User: The target is a (3R)-hydroxymyristoyl-ACP dehydratase from Cytophagales, or possibly one domain of it, and the binder is a 94-residue minibinder.

Target sequence: MKLVPIHKGEELFRYIPQRPPFVLVDVLYEKGALHVVSGFTINKDNPLLERGLLTEGGLVENIAQTAALFAGVRFADQGLAVPIGYIAGIKDLEIKQLPAAGTSIYTRTTLTHDLVNIQVVEGEVFDEQDQLIARCELRIFIKGDE

Starting binder sequence: GKDDEPEFFLFGDQTPENPDNYPDDIKDKALSQDLSPEVKKAIRKLYKKQKKKVKEAIKNGEDRIDAIKKRALHYMKDLFDLAIEEGVIEVKIV

Co-folded model of the target and the binder:
Amino acid sequence: MKLVPIHKGEELFRYIPQRPPFVLVDVLYEKGALHVVSGFTINKDNPLLERGLLTEGGLVENIAQTAALFAGVRFADQGLAVPIGYIAGIKDLEIKQLPAAGTSIYTRTTLTHDLVNIQVVEGEVFDEQDQLIARCELRIFIKGDE
Amino acid sequence: GKDDEPEFFLFGDQTPENPDNYPDDIKDKALSQDLSPEVKKAIRKLYKKQKKKVKEAIKNGEDRIDAIKKRALHYMKDLFDLAIEEGVIEVKIV
């Protein structure tokens, strides 16, 4: 997979509410009407590691922050304030491999249902060899306009 | 929620406005969910443990804000581990 960054590092802060040290996405590679692809390089100092591997919680958070990036880009492209969202549910979490510190992962979220204040997204995480290593369905509650 | 379909709002998109509130914010959001009394008790027990670790770290010379942020991340990990252990999140390893 050949990916070219659209935005990286602190440029993402206009699209997502998370800030260091809680940021688990560091590149936006793709954006479309129903999806985004993020990148994340797993630093050896990441506190969500266990025995050198990013934990299940780290993968879920990476997927959730990628979904937040999708929502943030979508609202920002419409000239609207970026909303705050919450994970309302996690379903069908399947993990084939926990990725190691020092490697990068690529995460795609695809919007499958848009239910006013709830977005349903499919999340897929890939390793550097383009192998699917984790997937889940997220339900994201979008806090109302402010 | 349903017995075999976990529904919870453990965390995922928190941006603390005040770093001093990081452990409290995470705890409060976790406790706001529809979880069993046993899971909520475990969440509070983990919170107390993390607060003790923050106080100890500051006493040992760590910067106060850095100590809070680091332990908040460890608390998030502990909450995910608890959610998986208690079946709040179902994980299929393939």

What is the site like?

Reply: It spans target loops around Pro17 to Phe22, Asp45 to Glu50 and Leu93 to Lys96, a helical stretch from Glu56 to Gln65, and strand residues from Gly85 to Ile90. The starting binder has no reliable pose on it. All structures and outcomes here are a model's predictions, plausible but untested by experiment.

User: The first trial changes two binder loop residues, phenylalanine 11 to asparagine and aspartate 13 to glutamate. What happens?

Reply: It scores below the starting design, which remains the baseline. Neither version docks convincingly, so there are no contacts to explain the difference.

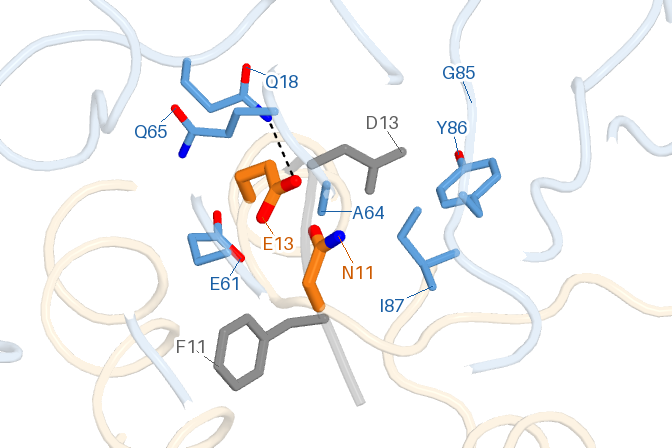
Phenylalanine 11 to asparagine and aspartate 13 to glutamate near target Gln18, Glu61 and Tyr86, with old side chains gray, new ones orange and target residues blue. In every panel, a dashed line is a polar contact in that particular model; the discussion ignores those that don't recur across predictions.

User: What about aspartate 4 to asparagine in a loop, with histidine 74 to arginine in helix 3?

Reply: This pair scores above the baseline and replaces it. A credible pose appears, with Arg74 grazing target Pro47 and Asn4 making no lasting contact. Arginine's positive charge may suit this acidic neighborhood, but neither change is tested alone.

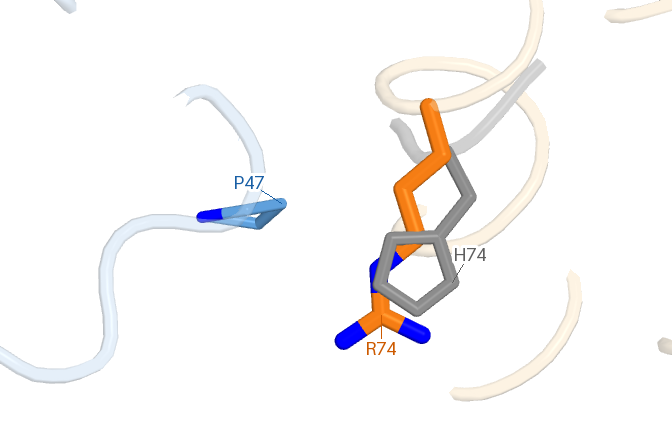
Histidine 74 to arginine, with target Pro47.

User: And leucine 73 to tryptophan with lysine 77 to glutamate, both in helix 3?

Reply: The result falls below the baseline, and the pose becomes uncertain. Leu73 had nestled against target Pro21, Phe22 and Pro47, while Lys77 lay on target Leu48 and Thr55 and formed a salt bridge with Glu50. Tryptophan may be too bulky, and glutamate would face a like charge. Either could be responsible.

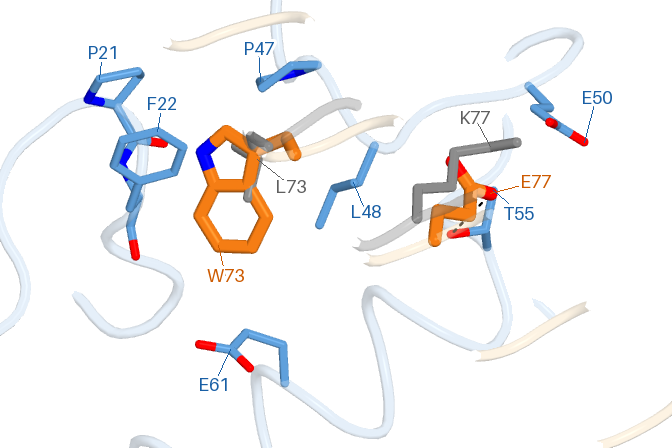
Leucine 73 to tryptophan and lysine 77 to glutamate, with target Pro21, Phe22, Pro47 and Glu50.

User: How does leucine 73 to valine do on its own?

Reply: It scores below the baseline, with no dependable pose. Valine is still hydrophobic, but it is shorter and less suited to helices, so it probably cannot fill the space between the target's Pro21, Phe22 and Pro47.

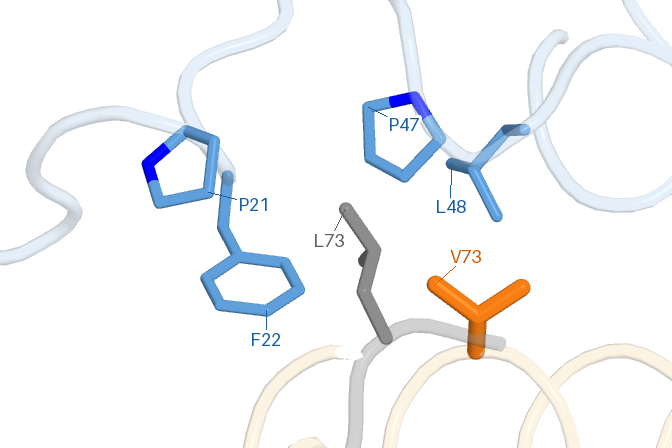
Leucine 73 to valine, with target Pro21, Phe22, Pro47 and Leu48.

User: And leucine 73 to glutamate?

Reply: That lands far below the baseline, again without convincing docking. Burying a charge against those nonpolar target rings is likely costly. Together, the variants suggest that both shape and hydrophobicity matter here, so Leu73 stays.

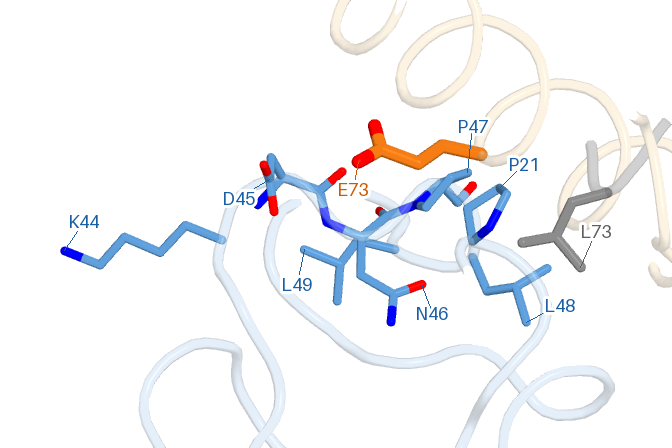
Leucine 73 to glutamate, laid onto the earlier pose, with target Pro21, Asp45 and Pro47.

User: What do the loop changes phenylalanine 8 to serine and phenylalanine 11 to tyrosine do?

Reply: They score below the baseline and unsettle the pose. Phe8 had no consistent target contact, whereas Phe11 lay against target Ala68, Gly85, Tyr86 and Ile140, with a backbone hydrogen bond to Gly85. Tyrosine's hydroxyl may fit poorly among those largely nonpolar neighbors, though losing Phe8 could also disturb the loop.

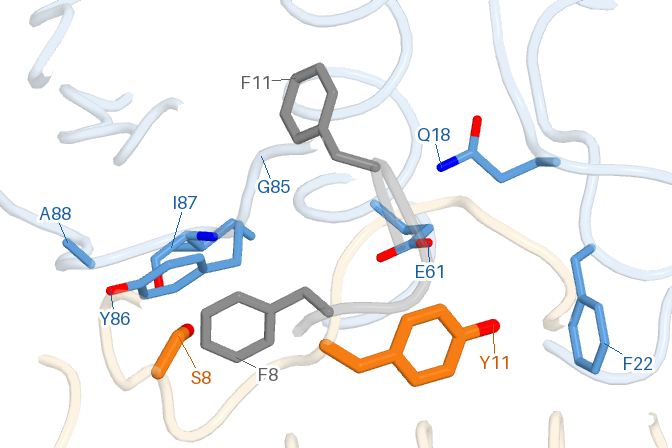
Phenylalanine 8 to serine and phenylalanine 11 to tyrosine, laid onto the earlier pose, with target Gly85, Tyr86 and Ile87.

User: How about lysine 92 to asparagine, in the binder's C-terminal loop?

Reply: The design drops below the baseline and no longer has a clear placement. Lys92 had rested on target Glu94, its backbone hydrogen-bonded to those of target Leu93 and Ile95. Asparagine could make the same backbone bonds, so the cost may come from its shorter, uncharged side chain or its weaker preference for an extended conformation.

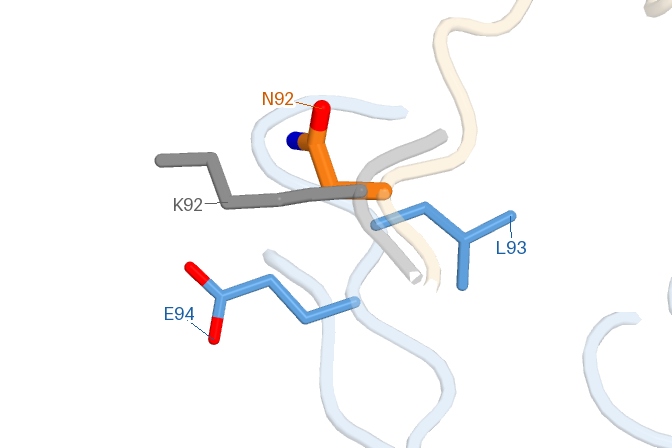
Lysine 92 to asparagine, with target Leu93 and Glu94.

User: What about glycine 12 to phenylalanine in a loop, plus isoleucine 84 to tyrosine in helix 3?

Reply: Together they score below the baseline, leaving the pose in doubt. Gly12 had brushed target Pro17, Ile84 and Gly85, and the binder's own Ile84 had leaned on target Glu56. Either new ring might crowd the interface, and this trial cannot say which.

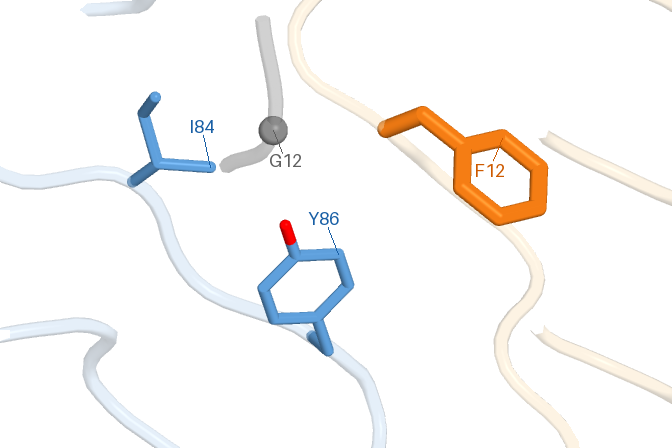
Glycine 12 to phenylalanine, with target Ile84 and Tyr86.

User: And glycine 12 to leucine with aspartate 13 to asparagine?

Reply: This scores above the baseline, and both changes carry forward. The pose shifts, leaving Leu12 in light contact with target Glu61. Where Asp13 had no regular partner, Asn13 hydrogen-bonds to target Gln18 and the backbone of Gly85, plausibly because an amide can donate hydrogen bonds as well as accept them. Binder Phe11 meanwhile loses its packing on target Ala68, Gly85 and Ile140. The gain belongs to the pair.

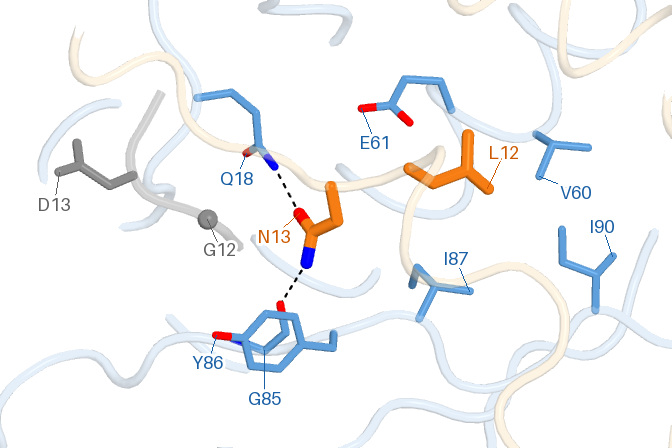
Glycine 12 to leucine and aspartate 13 to asparagine, with the old binder laid onto the new pose, near target Gln18, Glu61 and Gly85.

User: What does asparagine 21 to lysine do in helix 1?

Reply: It scores about level with the baseline and is not kept. Neither side chain holds a contact with the target. Binder Lys69 and Leu73 lose their packing on target Phe22 and Leu48, respectively, at no evident cost.

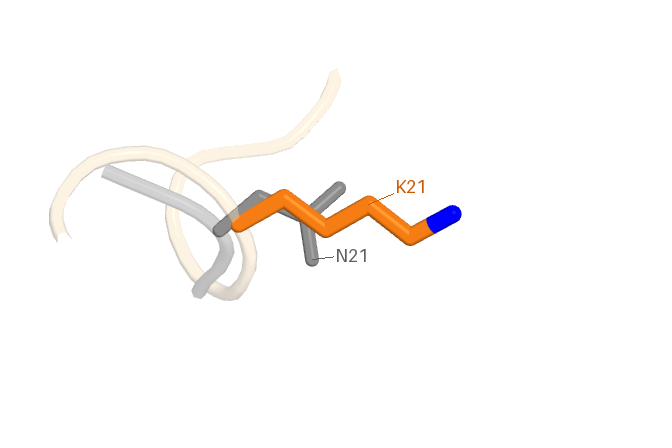
Asparagine 21 to lysine, with no target residue close enough to draw.

User: And arginine 74 to glutamine in helix 3, with the loop change isoleucine 89 to glutamine?

Reply: The pair scores far below the baseline, and reliable docking is lost. Arg74 had only skimmed target Pro47, and Ile89 target Ile90 and Leu93. Such light contacts hardly explain the drop, though losing a positive charge or a hydrophobic side chain could contribute.

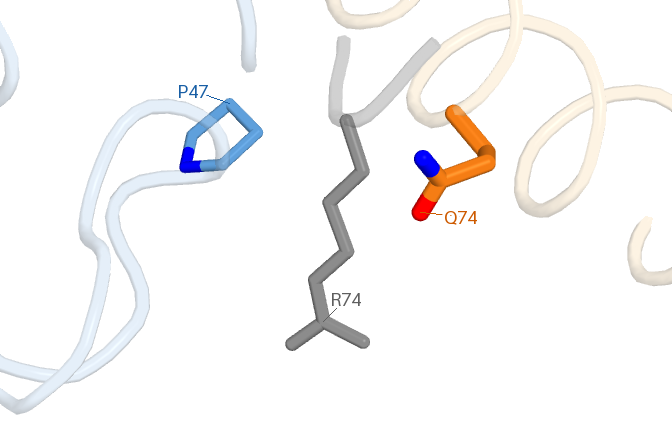
Arginine 74 to glutamine, with target Pro47.

User: How does glutamate 5 to valine fare, in the N-terminal loop?

Reply: It comes out roughly even, so the baseline stands. Glu5 had just reached target Ala88. In a shifted pose, Val5 sits against target Gly89 and Ile90, and binder Phe11 regains target Ala68 and Gly85. More contact does not necessarily make a better design.

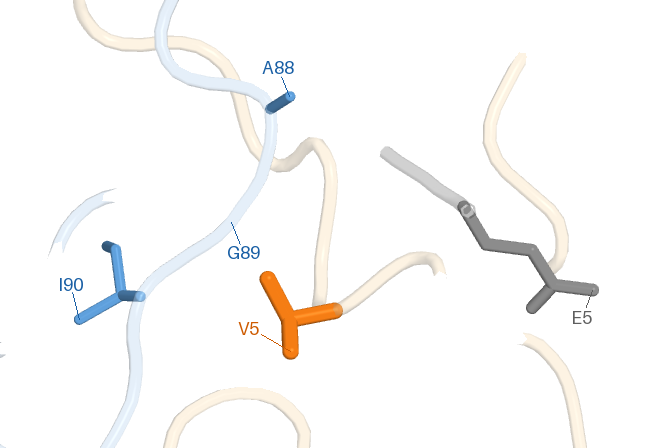
Glutamate 5 to valine, with the old binder laid onto the new pose, near target Ala88, Gly89 and Ile90.

User: What about glutamate 5 to methionine, with phenylalanine 80 to leucine in helix 3?

Reply: Far below the baseline is where this scores, with no trustworthy pose. Phe80 had covered target Glu56, Gly57, Val60, Ile90 and Leu93, a surface that leucine may be too small to span. Since position 5 tolerates valine, losing the ring is the likelier cause, though that is not isolated.

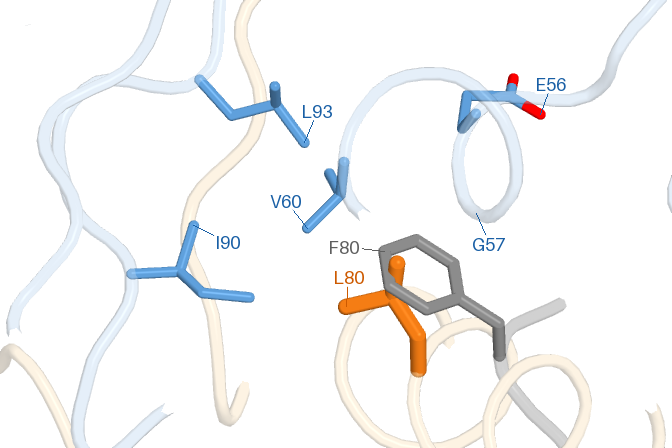
Phenylalanine 80 to leucine, with target Glu56, Gly57, Val60, Ile90 and Leu93.

User: And isoleucine 89 to alanine alone?

Reply: It scores far below the baseline, and the pose is no longer credible. Ile89 only grazes target Ile90 and Leu93, yet both designs that replace it suffer heavily. Its hydrophobic bulk may seal the edge of that patch or support the binder's own loop.

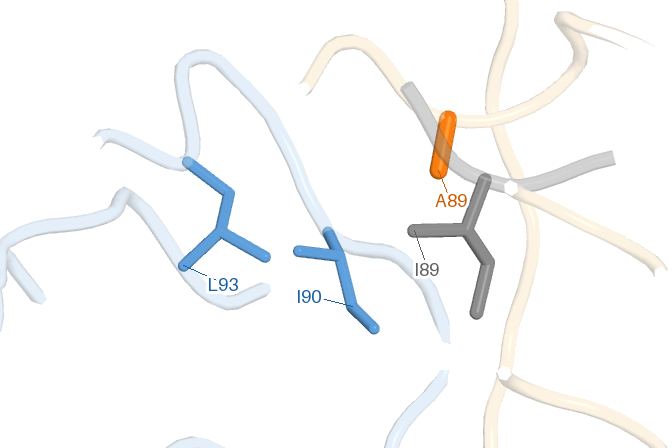
Isoleucine 89 to alanine, with target Ile90 and Leu93.

User: What happens with leucine 12 to isoleucine?

Reply: This ends up below the baseline. Ile12 presses more fully on target Glu61 than leucine does, while binder Asp81 comes close to target Glu50. That meeting of like charges may count against it, but the contacts give no firm explanation.

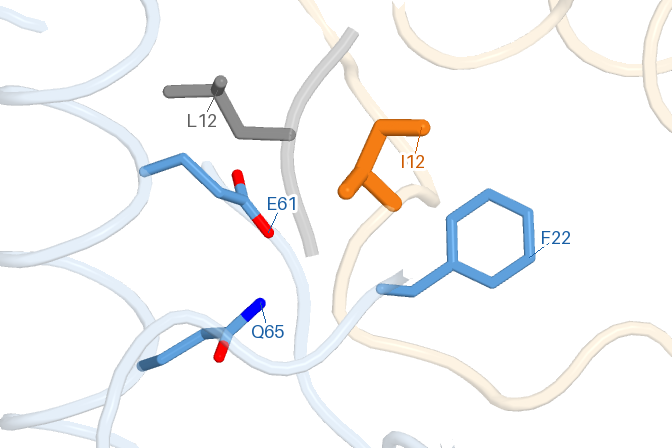
Leucine 12 to isoleucine, with the old binder laid onto the new pose, near target Phe22, Glu61 and Gln65.

User: And lysine 70 to arginine, in helix 3?

Reply: Arginine scores above the baseline and is carried forward. Lys70 simply lay on target Pro47. Arg70 keeps that contact, adds target Pro21, and forms both a salt bridge with Asp45 and a hydrogen bond to its backbone. The charge is unchanged, so the benefit probably comes from arginine's reach and its several hydrogen-bond donors.

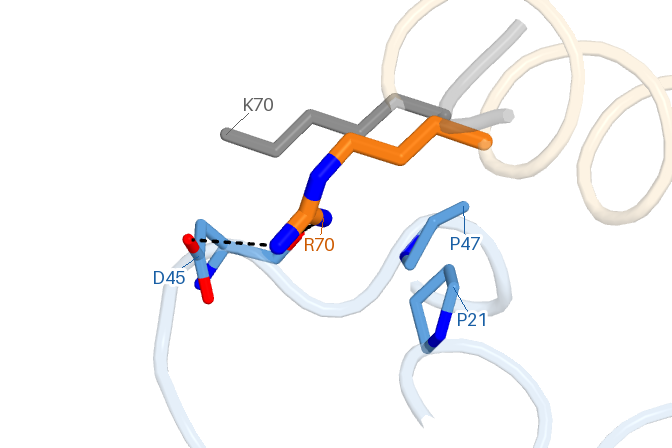
Lysine 70 to arginine, with target Pro21, Asp45 and Pro47.

User: What about leucine 12 to phenylalanine with isoleucine 93 to tyrosine, both in loops?

Reply: The combination scores above the baseline and takes its place. Ile93 had only brushed target Ile95, while Tyr93 packs against it and Glu56, also hydrogen-bonding to Glu56. Leu12, by now resting on target Gly85 and Tyr86, gives way to a ring that lightly meets Glu61, Gln65, Gly85 and Ile87. Binder Thr15 also gains target Pro17.

Tyrosine offers the clearer chemical explanation, but the changes are not separated. Phe12 evidently can be accommodated, so its earlier setback may reflect the accompanying Tyr84 or different neighbors.

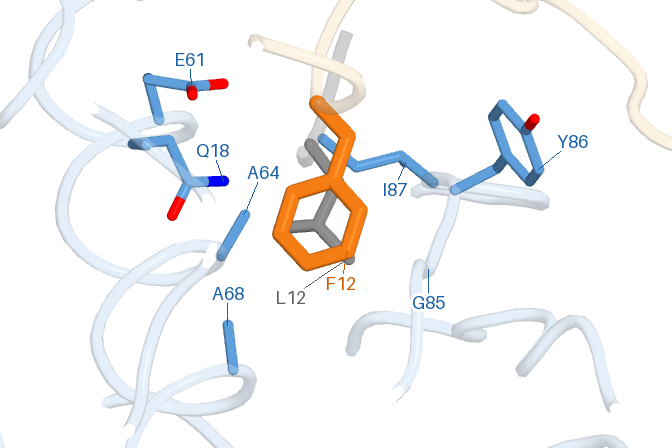
Leucine 12 to phenylalanine, with target Glu61, Gly85, Tyr86 and Ile87.

User: How does phenylalanine 8 to methionine do?

Reply: It scores much the same as the baseline and is not adopted. Phe8's faint contact with target Ile87 disappears. Binder Phe11 gains target Gly85 and Tyr86 while Thr15 loses target Pro17, so a ring at position 8 seems dispensable.

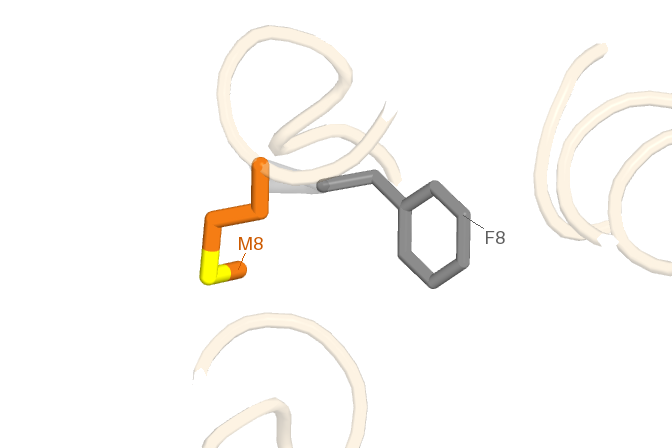
Phenylalanine 8 to methionine, with the old binder laid onto the new pose and no target residue close enough to draw.

User: Which design is best overall?

Reply: The one carrying Asn4, Phe12, Asn13, Arg70, Arg74 and Tyr93. It scores far above the start and has a confidently predicted interface.

Final binder sequence: GKDNEPEFFLFFNQTPENPDNYPDDIKDKALSQDLSPEVKKAIRKLYKKQKKKVKEAIKNGEDRIDAIKRRALRYMKDLFDLAIEEGVIEVKYV

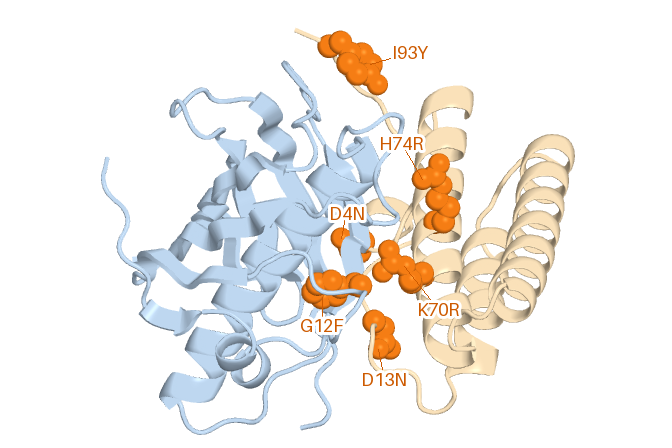
The whole final complex, with the target pale blue, the binder pale orange and side chains that differ from the start as orange spheres.

User: So what does this target want from a binder?

Reply: The predictions favor a helix with well-fitted hydrophobic side chains and positive charges beside them. Binder Leu73 fits against target Pro21, Phe22, Pro47 and Leu48, and Phe80 covers the patch around Val60, Ile90 and Leu93. Binder Arg70 pairs with target Asp45, while Lys77 and Arg74 pair with Glu50. In the final model, Arg74 also hydrogen-bonds to the backbone of target Pro47 and Leu49.

They also favor a binder tail running along target Leu93 to Lys96, with hydrophobic bulk at 89, backbone hydrogen bonds from Lys92 and Val94, and Tyr93 reaching target Glu56. Near the other end, binder Asn13, Gln14 and Thr15 rest on target Tyr86, Gln18 and Pro17, respectively, while positions 5, 8 and 21 tolerate at least some substitution.

The changes to avoid are a shorter or acidic residue at 73, alanine at 89, asparagine at 92 and isoleucine at 12. Less certainly, because they come only in paired changes, the predictions also disfavor tryptophan at 73, a reversed charge at 77 and losing the ring at 80.